# Fitting an antibody to an acidic face of a bacterial glycosyltransferase

This site poses a mixed chemical problem: acidic side chains that need polar partners lie beside a hydrophobic patch that needs covering. The target is a bacterial glycosyltransferase family 2 protein, possibly just one domain of it, and the binder is an antibody Fv.

Target sequence: MPKISVLVAVYNTAEYLPQCLDSLLNQTLKDVEVVCVDDASTDDSLDILHQYAARDTRLKVIALDENRGQAHARNIGLSCATGDYIGFVDSDDWLGP

Starting antibody: VH: QVQLQQSGADLVRPGASVKLSCTASGFPLFLQSIHWVKQRPEQGLEWIGRIFPIIGETKYAPKFQDKATLTADTSSNTAYLQLSSLTSEDTAVYYCGRLTSETSWGQGTTLTVSS VL: DIVMTQSQKLMSTSVGDRVSITCKASQIVDNRLAWYQQKPGQSPKPLIYLASKRATGVPDRFTGSGSGTDFTLTINNVQSDDLADYFCLQYYNFPFTFGAGTKLELK

The two are predicted to dock like this:
């Protein structure tokens, strides 16, 4: 059971997404679940998410088939989160060490 | 590796109902949108609908609204297409699939409706 | 419903040729357009998604282009293995809809 679930709503943020994911997955706290909900992106966002998930089982990807906005995407991510604590991160943002 | 394994060919009588299955391996079906498609040789491909268990939604093409019922069993990682009041127009190959960058289709189930 | 029109039902070609298959949507679908290849007795095989991105394992001689309503699948240096039916799919709005298909055959 992860200690924290980090929920990331993703929509057309491919340019920033690797930096965001690297910051989340490379934290000192290894007991983390990262739940990414792709809100029907039209750029490389979903491809990037799948590449990361193939390399790291802590990353879960949910691909929506129509854009419904950030609040909806966050609620979907929250519904499958298993961590003791919930955090939200913007897909164009990142965390320092 | 991602796979969708569909149930075998079926022969049914007009007026009956049938339930076709699609079992996912390599991914949790609960987190994915699963689509169903009908194909007849001269009619091409027709999208029936999709089920998306985590969001709790099912969508149908209007043509199939009263014909098809989509369900899923997350414990068996299986999606189902139920077809009711079968007629000869329901004779077709039925596919399940994911329709994104990681697209994958099942092998198809041939349904024959005859008297 | 969004109607997807593939105006060419049958195209004849020769090995080594460049072929362009078109697909026109009755309404704007942005880049939510996919292309599939199907050979007799087989499931459809994904070729292109998001109008221009090749699916895994698809040779680079297959290219997708277009946006909005007008889309093209181009096959450069046609091989005998490319002889198949080709379908477009819009996945912008429900219900999702397919083109009627274009059959590619040898002259």
């Amino acid at each position: 059971m992860p200690k924290i679930s980090v929920l990331v709503a993703v929509y057309n943020t491919a340019e920033y997404l690797p930096q965001c994911l690297d910051s989340l997955l490379n934290q000192t706290l290894k007991d983390v679940e990262v739940v990414c909900v792709d809100d029907a992106s039209t750029d490389d966002s979903l491809d990037i998410l799948h590449q990361y998930a193939a390399r790291d089982t802590r990353l879960k990807v949910i691909a929506l088939d129509e854009n419904r906005g950030q609040a909806h995407a966050r609620n979907i991510g929250l519904s499958c989160a298993t961590g003791d604590y919930i955090g939200f991160v913007d897909s164009d943002d990142w965390l320092g060490p | 590796q991602v796979q969708l394994q569909q149930s075998g060919a079926d022969l049914v009588r007009p007026g009956a109902s049938v339930k076709l299955s699609c079992t996912a391996s390599g991914f949790p079906l609960f987190l994915q949108s699963i689509h169903w498609v009908k194909q007849r040789p001269e009619q091409g491909l027709e999208w029936i609908g999709r089920i998306f268990p985590i969001i709790g939604e099912t969508k149908y093409a209007p043509k199939f609204q009263d014909k098809a019922t989509l369900t899923a069993d997350t414990s068996s990682n299986t999606a189902y297409l139920q077809l009711s009041s079968l007629t000869s127009e329901d004779t077709a190959v039925y596919y399940c699939g994911r329709l994104t960058s990681e697209t994958s289709w099942g092998q198809g189930t041939t349904l024959t409706v005859s008297s | 419903d969004i109607v997807m029109t593939q105006s060419q039902k049958l195209m004849s070609t020769s090995v080594g040729d460049r072929v362009s298959i078109t697909c026109k949507a009755s309404q704007i679908v942005d880049n939510r357009l996919a292309w599939y290849q199907q050979k007799p007795g087989q499931s459809p095989k994904p070729l292109i998604y998001l109008a221009s991105k090749r699916a895994t394992g698809v040779p680079d001689r297959f290219t997708g282009s277009g946006s909005g309503t007008d889309f093209t699948l181009t096959i450069n240096n046609v091989q005998s293995d490319d002889l198949a039916d080709y379908f477009c799919l819009q996945y912008y709005n429900f219900p999702f809809t397919f083109g009627a298909g274009t059959k590619l055959e040898l002259k």

All structures and binding outcomes here are computed, and none has been checked by experiment. Residues are numbered sequentially along each chain. Each mutant is built from and compared with the incumbent, the best design so far.

## Heavy-chain Glu57Asn + light-chain Asn31His

Q: Heavy-chain Glu57 forms a salt bridge with target Arg68 but lies near the like-charged Glu66. Light-chain Asn31 hydrogen-bonds to the target's Thr42 backbone. What happens when both change?

A: The mutant ranks far worse, and no reliable complex emerges. Losing the salt bridge may outweigh any relief from repulsion, though the histidine could also be responsible.

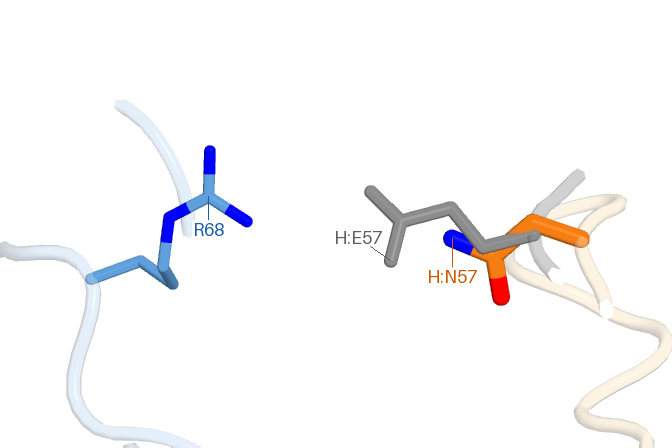
Heavy-chain Glu57Asn beside target Arg68, with the old side chain gray, the new one orange and the target blue. Only one of the repeated predictions is pictured each time, with dashes for its possible hydrogen bonds; the description keeps to bonds found in a majority of the models.

## Heavy-chain Phe52Arg + Ile55Lys

Q: Phe52 rests against target Ala63 and Leu64, and Ile55 against target Ile76. How do positive charges fare here?

A: Predicted binding is far weaker, with no dependable pose. Despite the target's acidity, these particular neighbours are nonpolar and probably compensate poorly for stripping water from a charge.

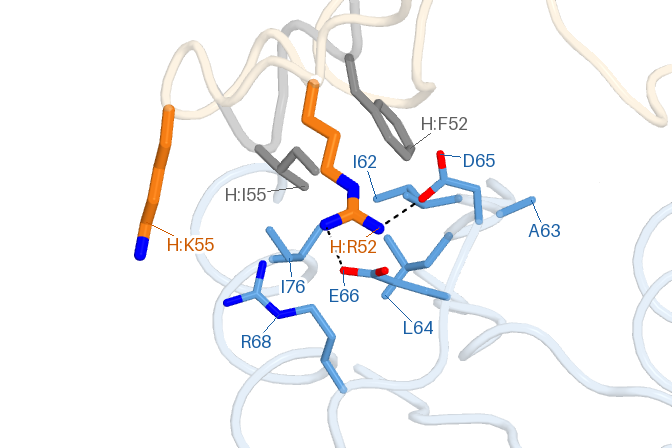
Heavy-chain Phe52Arg + Ile55Lys with target Ala63, Leu64 and Ile76.

## Heavy-chain Phe52Arg + Ser101Met

Q: Phe52 covers target Ala63 and Leu64, while Ser101 grazes target Leu46 and His50. What does this pairing do?

A: It ranks far worse, and its placement is uncertain. Phe52Arg, shared with the previous mutant, is the natural suspect, but it is never tested alone.

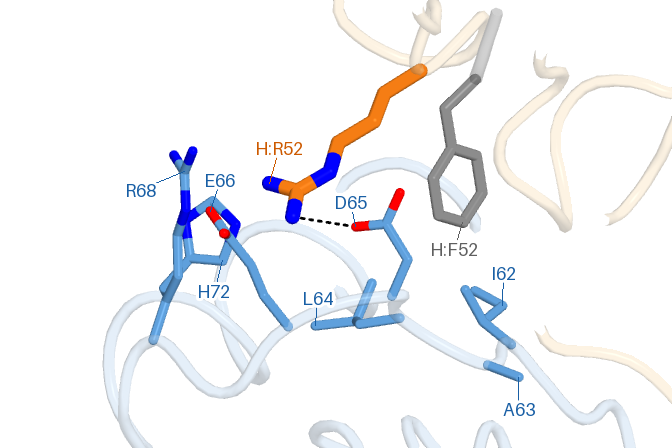
Heavy-chain Phe52Arg among target Ile62, Ala63, Leu64 and Asp65.

## Heavy-chain Ser101Arg + light-chain Arg32Met + Leu50Tyr + Lys53Asn

Q: Heavy-chain Ser101 skims target Leu46 and His50. Light-chain Arg32 hydrogen-bonds to the target backbone at Ala40 and Ser41, Leu50 meets target Thr42, and Lys53 pairs with target Asp44 and Asp47. What follows from replacing them?

A: The mutant is predicted to bind far more weakly and cannot be placed with confidence. Methionine cannot donate arginine's hydrogen bonds, and asparagine cannot form salt bridges, so the light chain plausibly loses its hold.

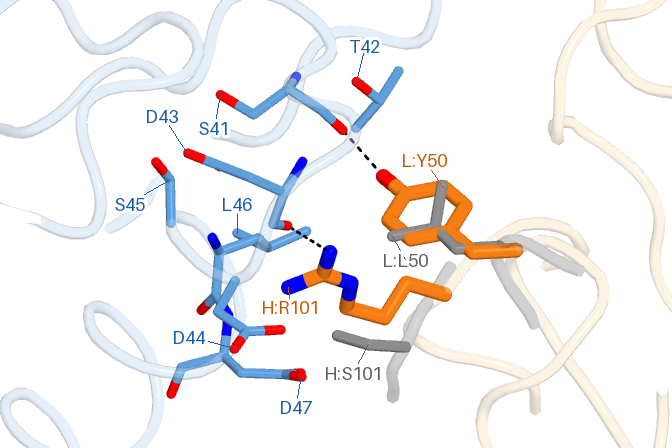
Heavy-chain Ser101Arg and light-chain Leu50Tyr near target Thr42, Asp44, Leu46 and Asp47.

## Heavy-chain Gln32Glu + Ile54Tyr + Ile55Trp + light-chain Tyr49Leu

Q: Heavy-chain Gln32 brushes target Val61, Ile54 contacts target Ile62, Ile76 and Cys80, and Ile55 shares Ile76. Light-chain Tyr49 hydrogen-bonds to target Asp47. How does this combination rank?

A: It ranks far worse, without a trustworthy pose. The large rings may crowd the hydrophobic patch, and leucine lacks tyrosine's hydroxyl, but the effects cannot be separated.

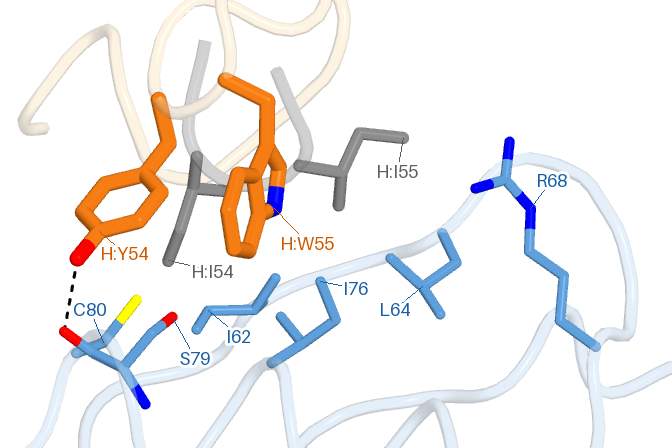
Heavy-chain Ile54Tyr + Ile55Trp facing target Ile62, Ile76 and Cys80.

## Heavy-chain Ile54Lys + light-chain Tyr49Val

Q: Heavy-chain Ile54 sits on target Ile62, Ile76 and Cys80, and light-chain Tyr49 bonds to target Asp47. What do lysine and valine bring?

A: Predicted binding is weaker. Lys54 keeps only Cys80, and Val49 has no lasting contact. These losses apparently outweigh a new salt bridge between heavy-chain Arg50 and target Glu66. The starting design remains the incumbent.

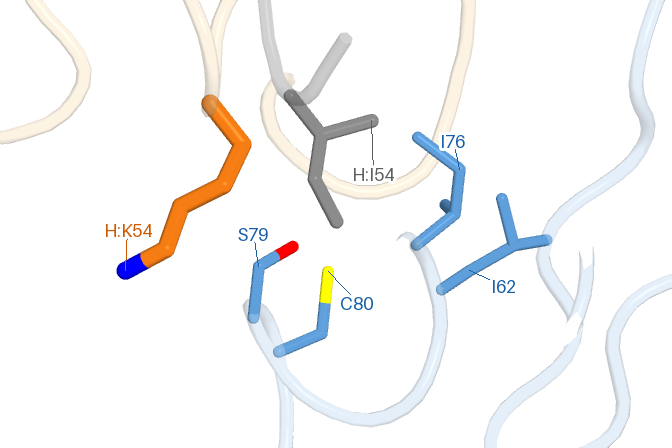
Heavy-chain Ile54Lys near target Ile62, Ile76 and Cys80.

## Heavy-chain Leu31Phe + Gln32Glu

Q: Leu31 leans on target Ile62, and Gln32 only just reaches target Val61. What comes of a ring and an acid here?

A: The mutant is predicted to bind more tightly and becomes the incumbent. Phe31 spans target Lys60, Ile62 and Cys80, while Glu32 makes no steady contact. Heavy-chain Arg50 also gains a salt bridge to target Glu66. The ring's broader coverage is a plausible cause, although both changes arrive together.

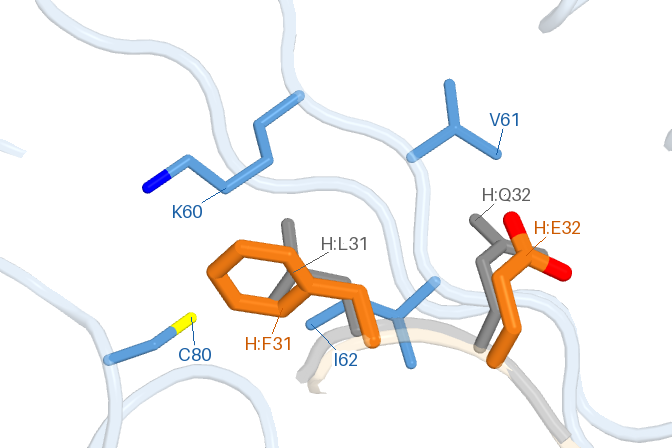
Heavy-chain Leu31Phe + Gln32Glu with target Lys60, Val61, Ile62 and Cys80.

## Heavy-chain Arg50Ser + Phe52Leu + light-chain Tyr49Arg + Phe94Glu

Q: Heavy-chain Arg50 bridges to target Asp65 and Glu66, and Phe52 lines the target from Ile62 to Asp65. Light-chain Tyr49 bonds to target Asp47, and Phe94 lies against Asp65 and Glu66. What is the result of changing them?

A: The mutant ranks far worse and yields no convincing complex. Removing a positive charge and adding a negative one beside the target's acids probably contributes.

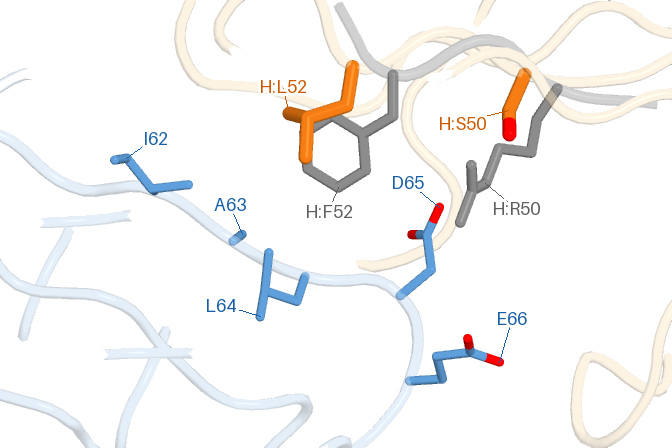
Heavy-chain Arg50Ser + Phe52Leu along target Ile62 through Glu66.

## Light-chain Phe94Gln

Q: Phe94 lies against target Asp65 and Glu66. How does a polar amide compare?

A: Predicted binding is weaker. Gln94 hydrogen-bonds to Asp65, but heavy-chain Arg50 loses its bridge to Glu66, and the heavy-chain contacts of Phe52 with Asp65 and Ile54 with target Ile76 disappear. The ring may support the surrounding interface in a way the new bond cannot.

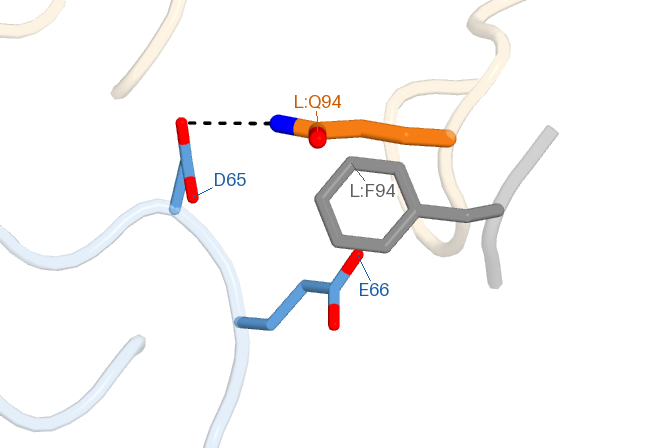
Light-chain Phe94Gln beside target Asp65 and Glu66.

## Heavy-chain Ser33Arg + Ser101Arg + light-chain Tyr49His + Lys53Val

Q: Heavy-chain Ser33 hydrogen-bonds to target Asp65, and Ser101 lightly meets target Leu46 and His50. Light-chain Tyr49 and Lys53 engage target Asp47, with Lys53 also reaching Asp44. How do these substitutions fare?

A: The mutant is predicted to bind far more weakly, and its pose is unreliable. Arginine may be too long for serine's place beside Asp65, and valine forfeits the lysine's salt bridges.

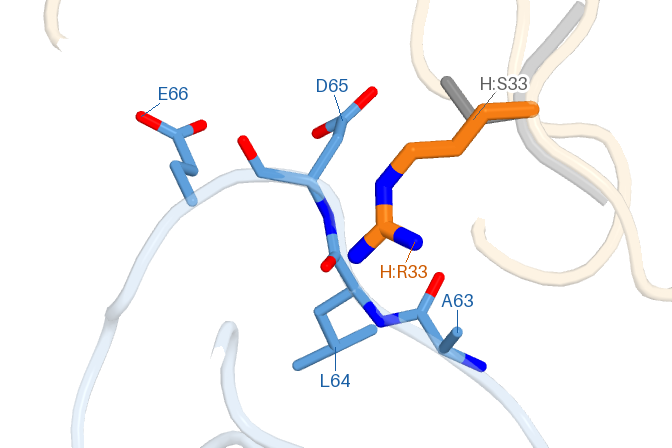
Heavy-chain Ser33Arg, laid onto the earlier design's pose, near target Ala63 through Glu66.

## Heavy-chain Phe31Val + Arg50Trp + Ile55Thr + light-chain Phe94Arg

Q: Heavy-chain Phe31 covers target Lys60, Ile62 and Cys80, Arg50 pairs with target Asp65 and Glu66, and Ile55 contacts target Leu64 and Ile76. Light-chain Phe94 abuts Asp65 and Glu66. What does exchanging them do?

A: The mutant ranks worse. Trp50 settles against the acids and Arg94 bridges to Glu66, so a pose survives without Arg50. Val31, however, makes only a backbone hydrogen bond to target Ala63, and Thr55 scarcely reaches Ile76. Reduced hydrophobic coverage may explain the decline.

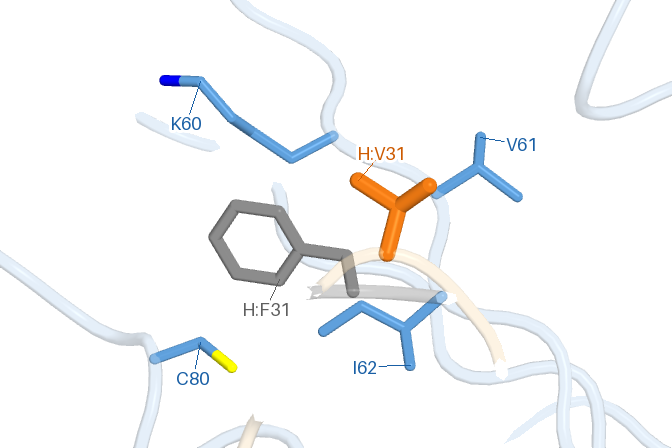
Heavy-chain Phe31Val with target Lys60, Val61, Ile62 and Cys80.

## Heavy-chain Phe30Arg

Q: Phe30 has no persistent contact with the target. Does arginine make a difference?

A: Predicted binding is stronger, making this the incumbent. Arg30 merely grazes target Cys80. Elsewhere, heavy-chain Arg98 gains a hydrogen bond to target His50, while heavy-chain Phe52 and Ile54 lose some packing. The contacts do not clearly explain the gain, which may be indirect.

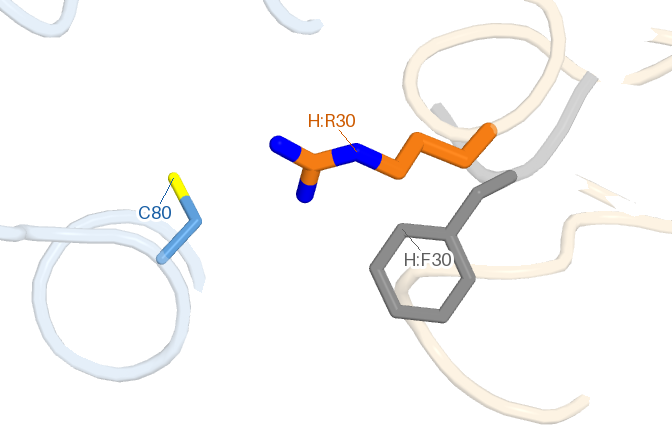
Heavy-chain Phe30Arg near target Cys80.

## Heavy-chain Glu32Gln

Q: Glu32 now lightly touches target His50 and Ala63. What happens when the original glutamine returns?

A: The mutant ranks worse, so Glu32 stays. Gln32 brushes only Ala63, and the bond from heavy-chain Arg98 to His50 vanishes. The acid may help position that arginine, and its benefit in this background cautions against crediting Phe31 alone for the earlier gain.

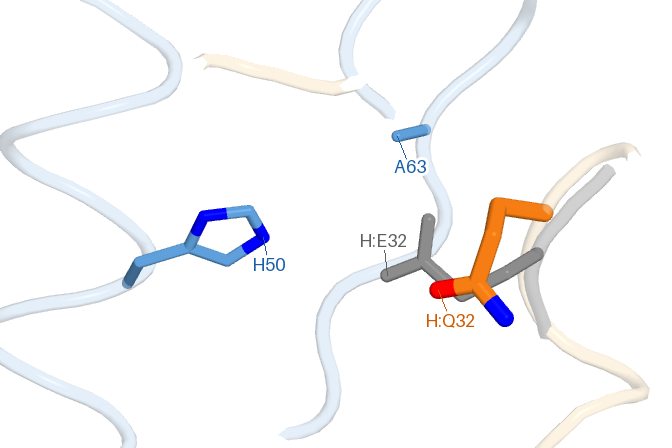
Heavy-chain Glu32Gln with target His50 and Ala63.

## Heavy-chain Phe31Tyr + Arg50Phe + Phe52Ile + Glu57Tyr

Q: Phe31 contacts target Lys60, Ile62 and Cys80, and Phe52 target Ile62, Ala63 and Leu64. Arg50 and Glu57 form salt bridges with target Asp65 and Arg68, respectively. Where does this set rank?

A: It ranks far worse, with no credible placement. Neither salt bridge can persist, and Phe52 loses its ring, though no single cause can be identified.

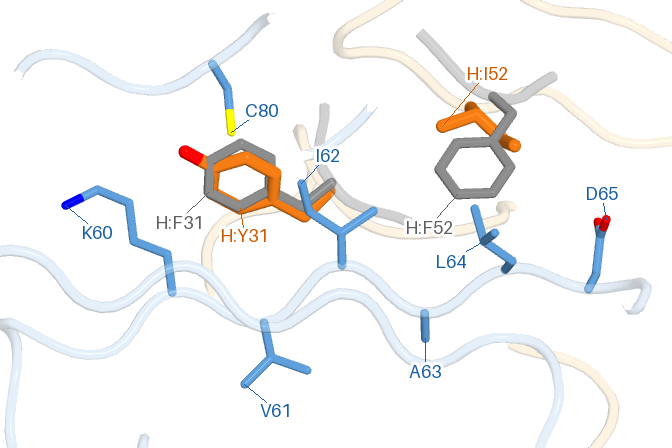
Heavy-chain Phe31Tyr + Phe52Ile, laid onto the earlier design's pose, near target Lys60 through Asp65 and Cys80.

## Heavy-chain Ile54Leu + light-chain Asn31Leu + Tyr91Ser + Phe96Trp

Q: Heavy-chain Ile54 now contacts target Cys80. Light-chain Asn31 bonds to the target's Thr42 backbone, while Tyr91 and Phe96 skim target Asp65. What do these changes produce?

A: The mutant is predicted to bind more tightly and is carried forward. Leu54 brushes target Ile62, Ile76, Ser79 and Cys80, and Leu31 rests on Thr42 without the hydrogen bond. Ser91 still only skims Asp65, but Trp96 presses against it. Heavy-chain His35 gains a hydrogen bond to Asp65, and heavy-chain Phe52 trades target Ala63 for Ile76. A snugger enclosure of Asp65 may be the reason, but no change is isolated.

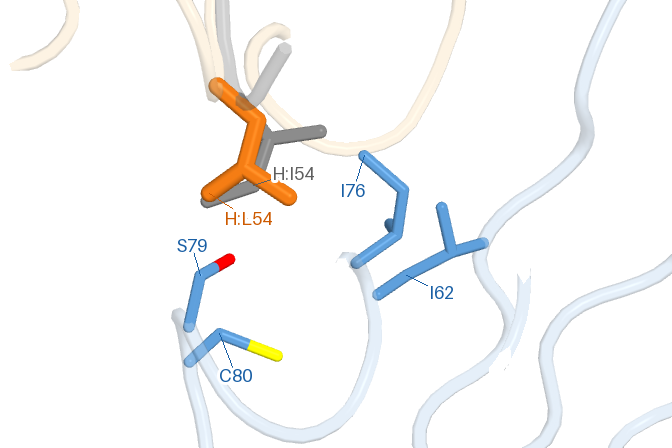
Heavy-chain Ile54Leu with target Ile62, Ile76, Ser79 and Cys80.

## The resulting antibody

The best design carries heavy-chain Phe30Arg + Leu31Phe + Gln32Glu + Ile54Leu and light-chain Asn31Leu + Tyr91Ser + Phe96Trp. It ranks far better than the start, with a confidently predicted interface.

Final antibody: VH: QVQLQQSGADLVRPGASVKLSCTASGFPLRFESIHWVKQRPEQGLEWIGRIFPLIGETKYAPKFQDKATLTADTSSNTAYLQLSSLTSEDTAVYYCGRLTSETSWGQGTTLTVSS VL: DIVMTQSQKLMSTSVGDRVSITCKASQIVDLRLAWYQQKPGQSPKPLIYLASKRATGVPDRFTGSGSGTDFTLTINNVQSDDLADYFCLQSYNFPWTFGAGTKLELK

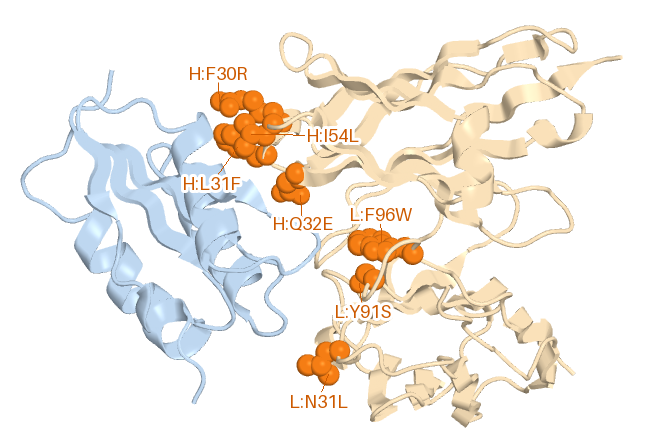
The whole final complex, with the target pale blue, the antibody pale orange and side chains that differ from the start as orange spheres.

## What this target wants

The predictions favor hydrophobic cover for target Ile62, Leu64, Ile76 and Cys80, supplied by rings at heavy-chain 31 and 52 and aliphatic side chains at 54 and 55.

Around target Asp65 and Glu66, they favor polar partners flanked by rings: heavy-chain Ser33, His35 and Arg50 with light-chain Phe94 and Trp96. Heavy-chain Glu57 complements target Arg68. Light-chain Lys53 pairs with target Asp44 and Asp47, light-chain Tyr49 bonds to Asp47, and light-chain Arg32 to the target's Ala40 backbone. Heavy-chain Arg30 and Glu32 are favored despite little direct contact, perhaps by supporting heavy-chain Arg98 at target His50.

The predictions discourage charges on the hydrophobic patch, replacing heavy-chain Phe52, and giving up established salt bridges, though these warnings rest on combined changes. Light-chain Phe94Gln, tested alone, suggests that a new hydrogen bond need not repay the loss of a well-placed ring.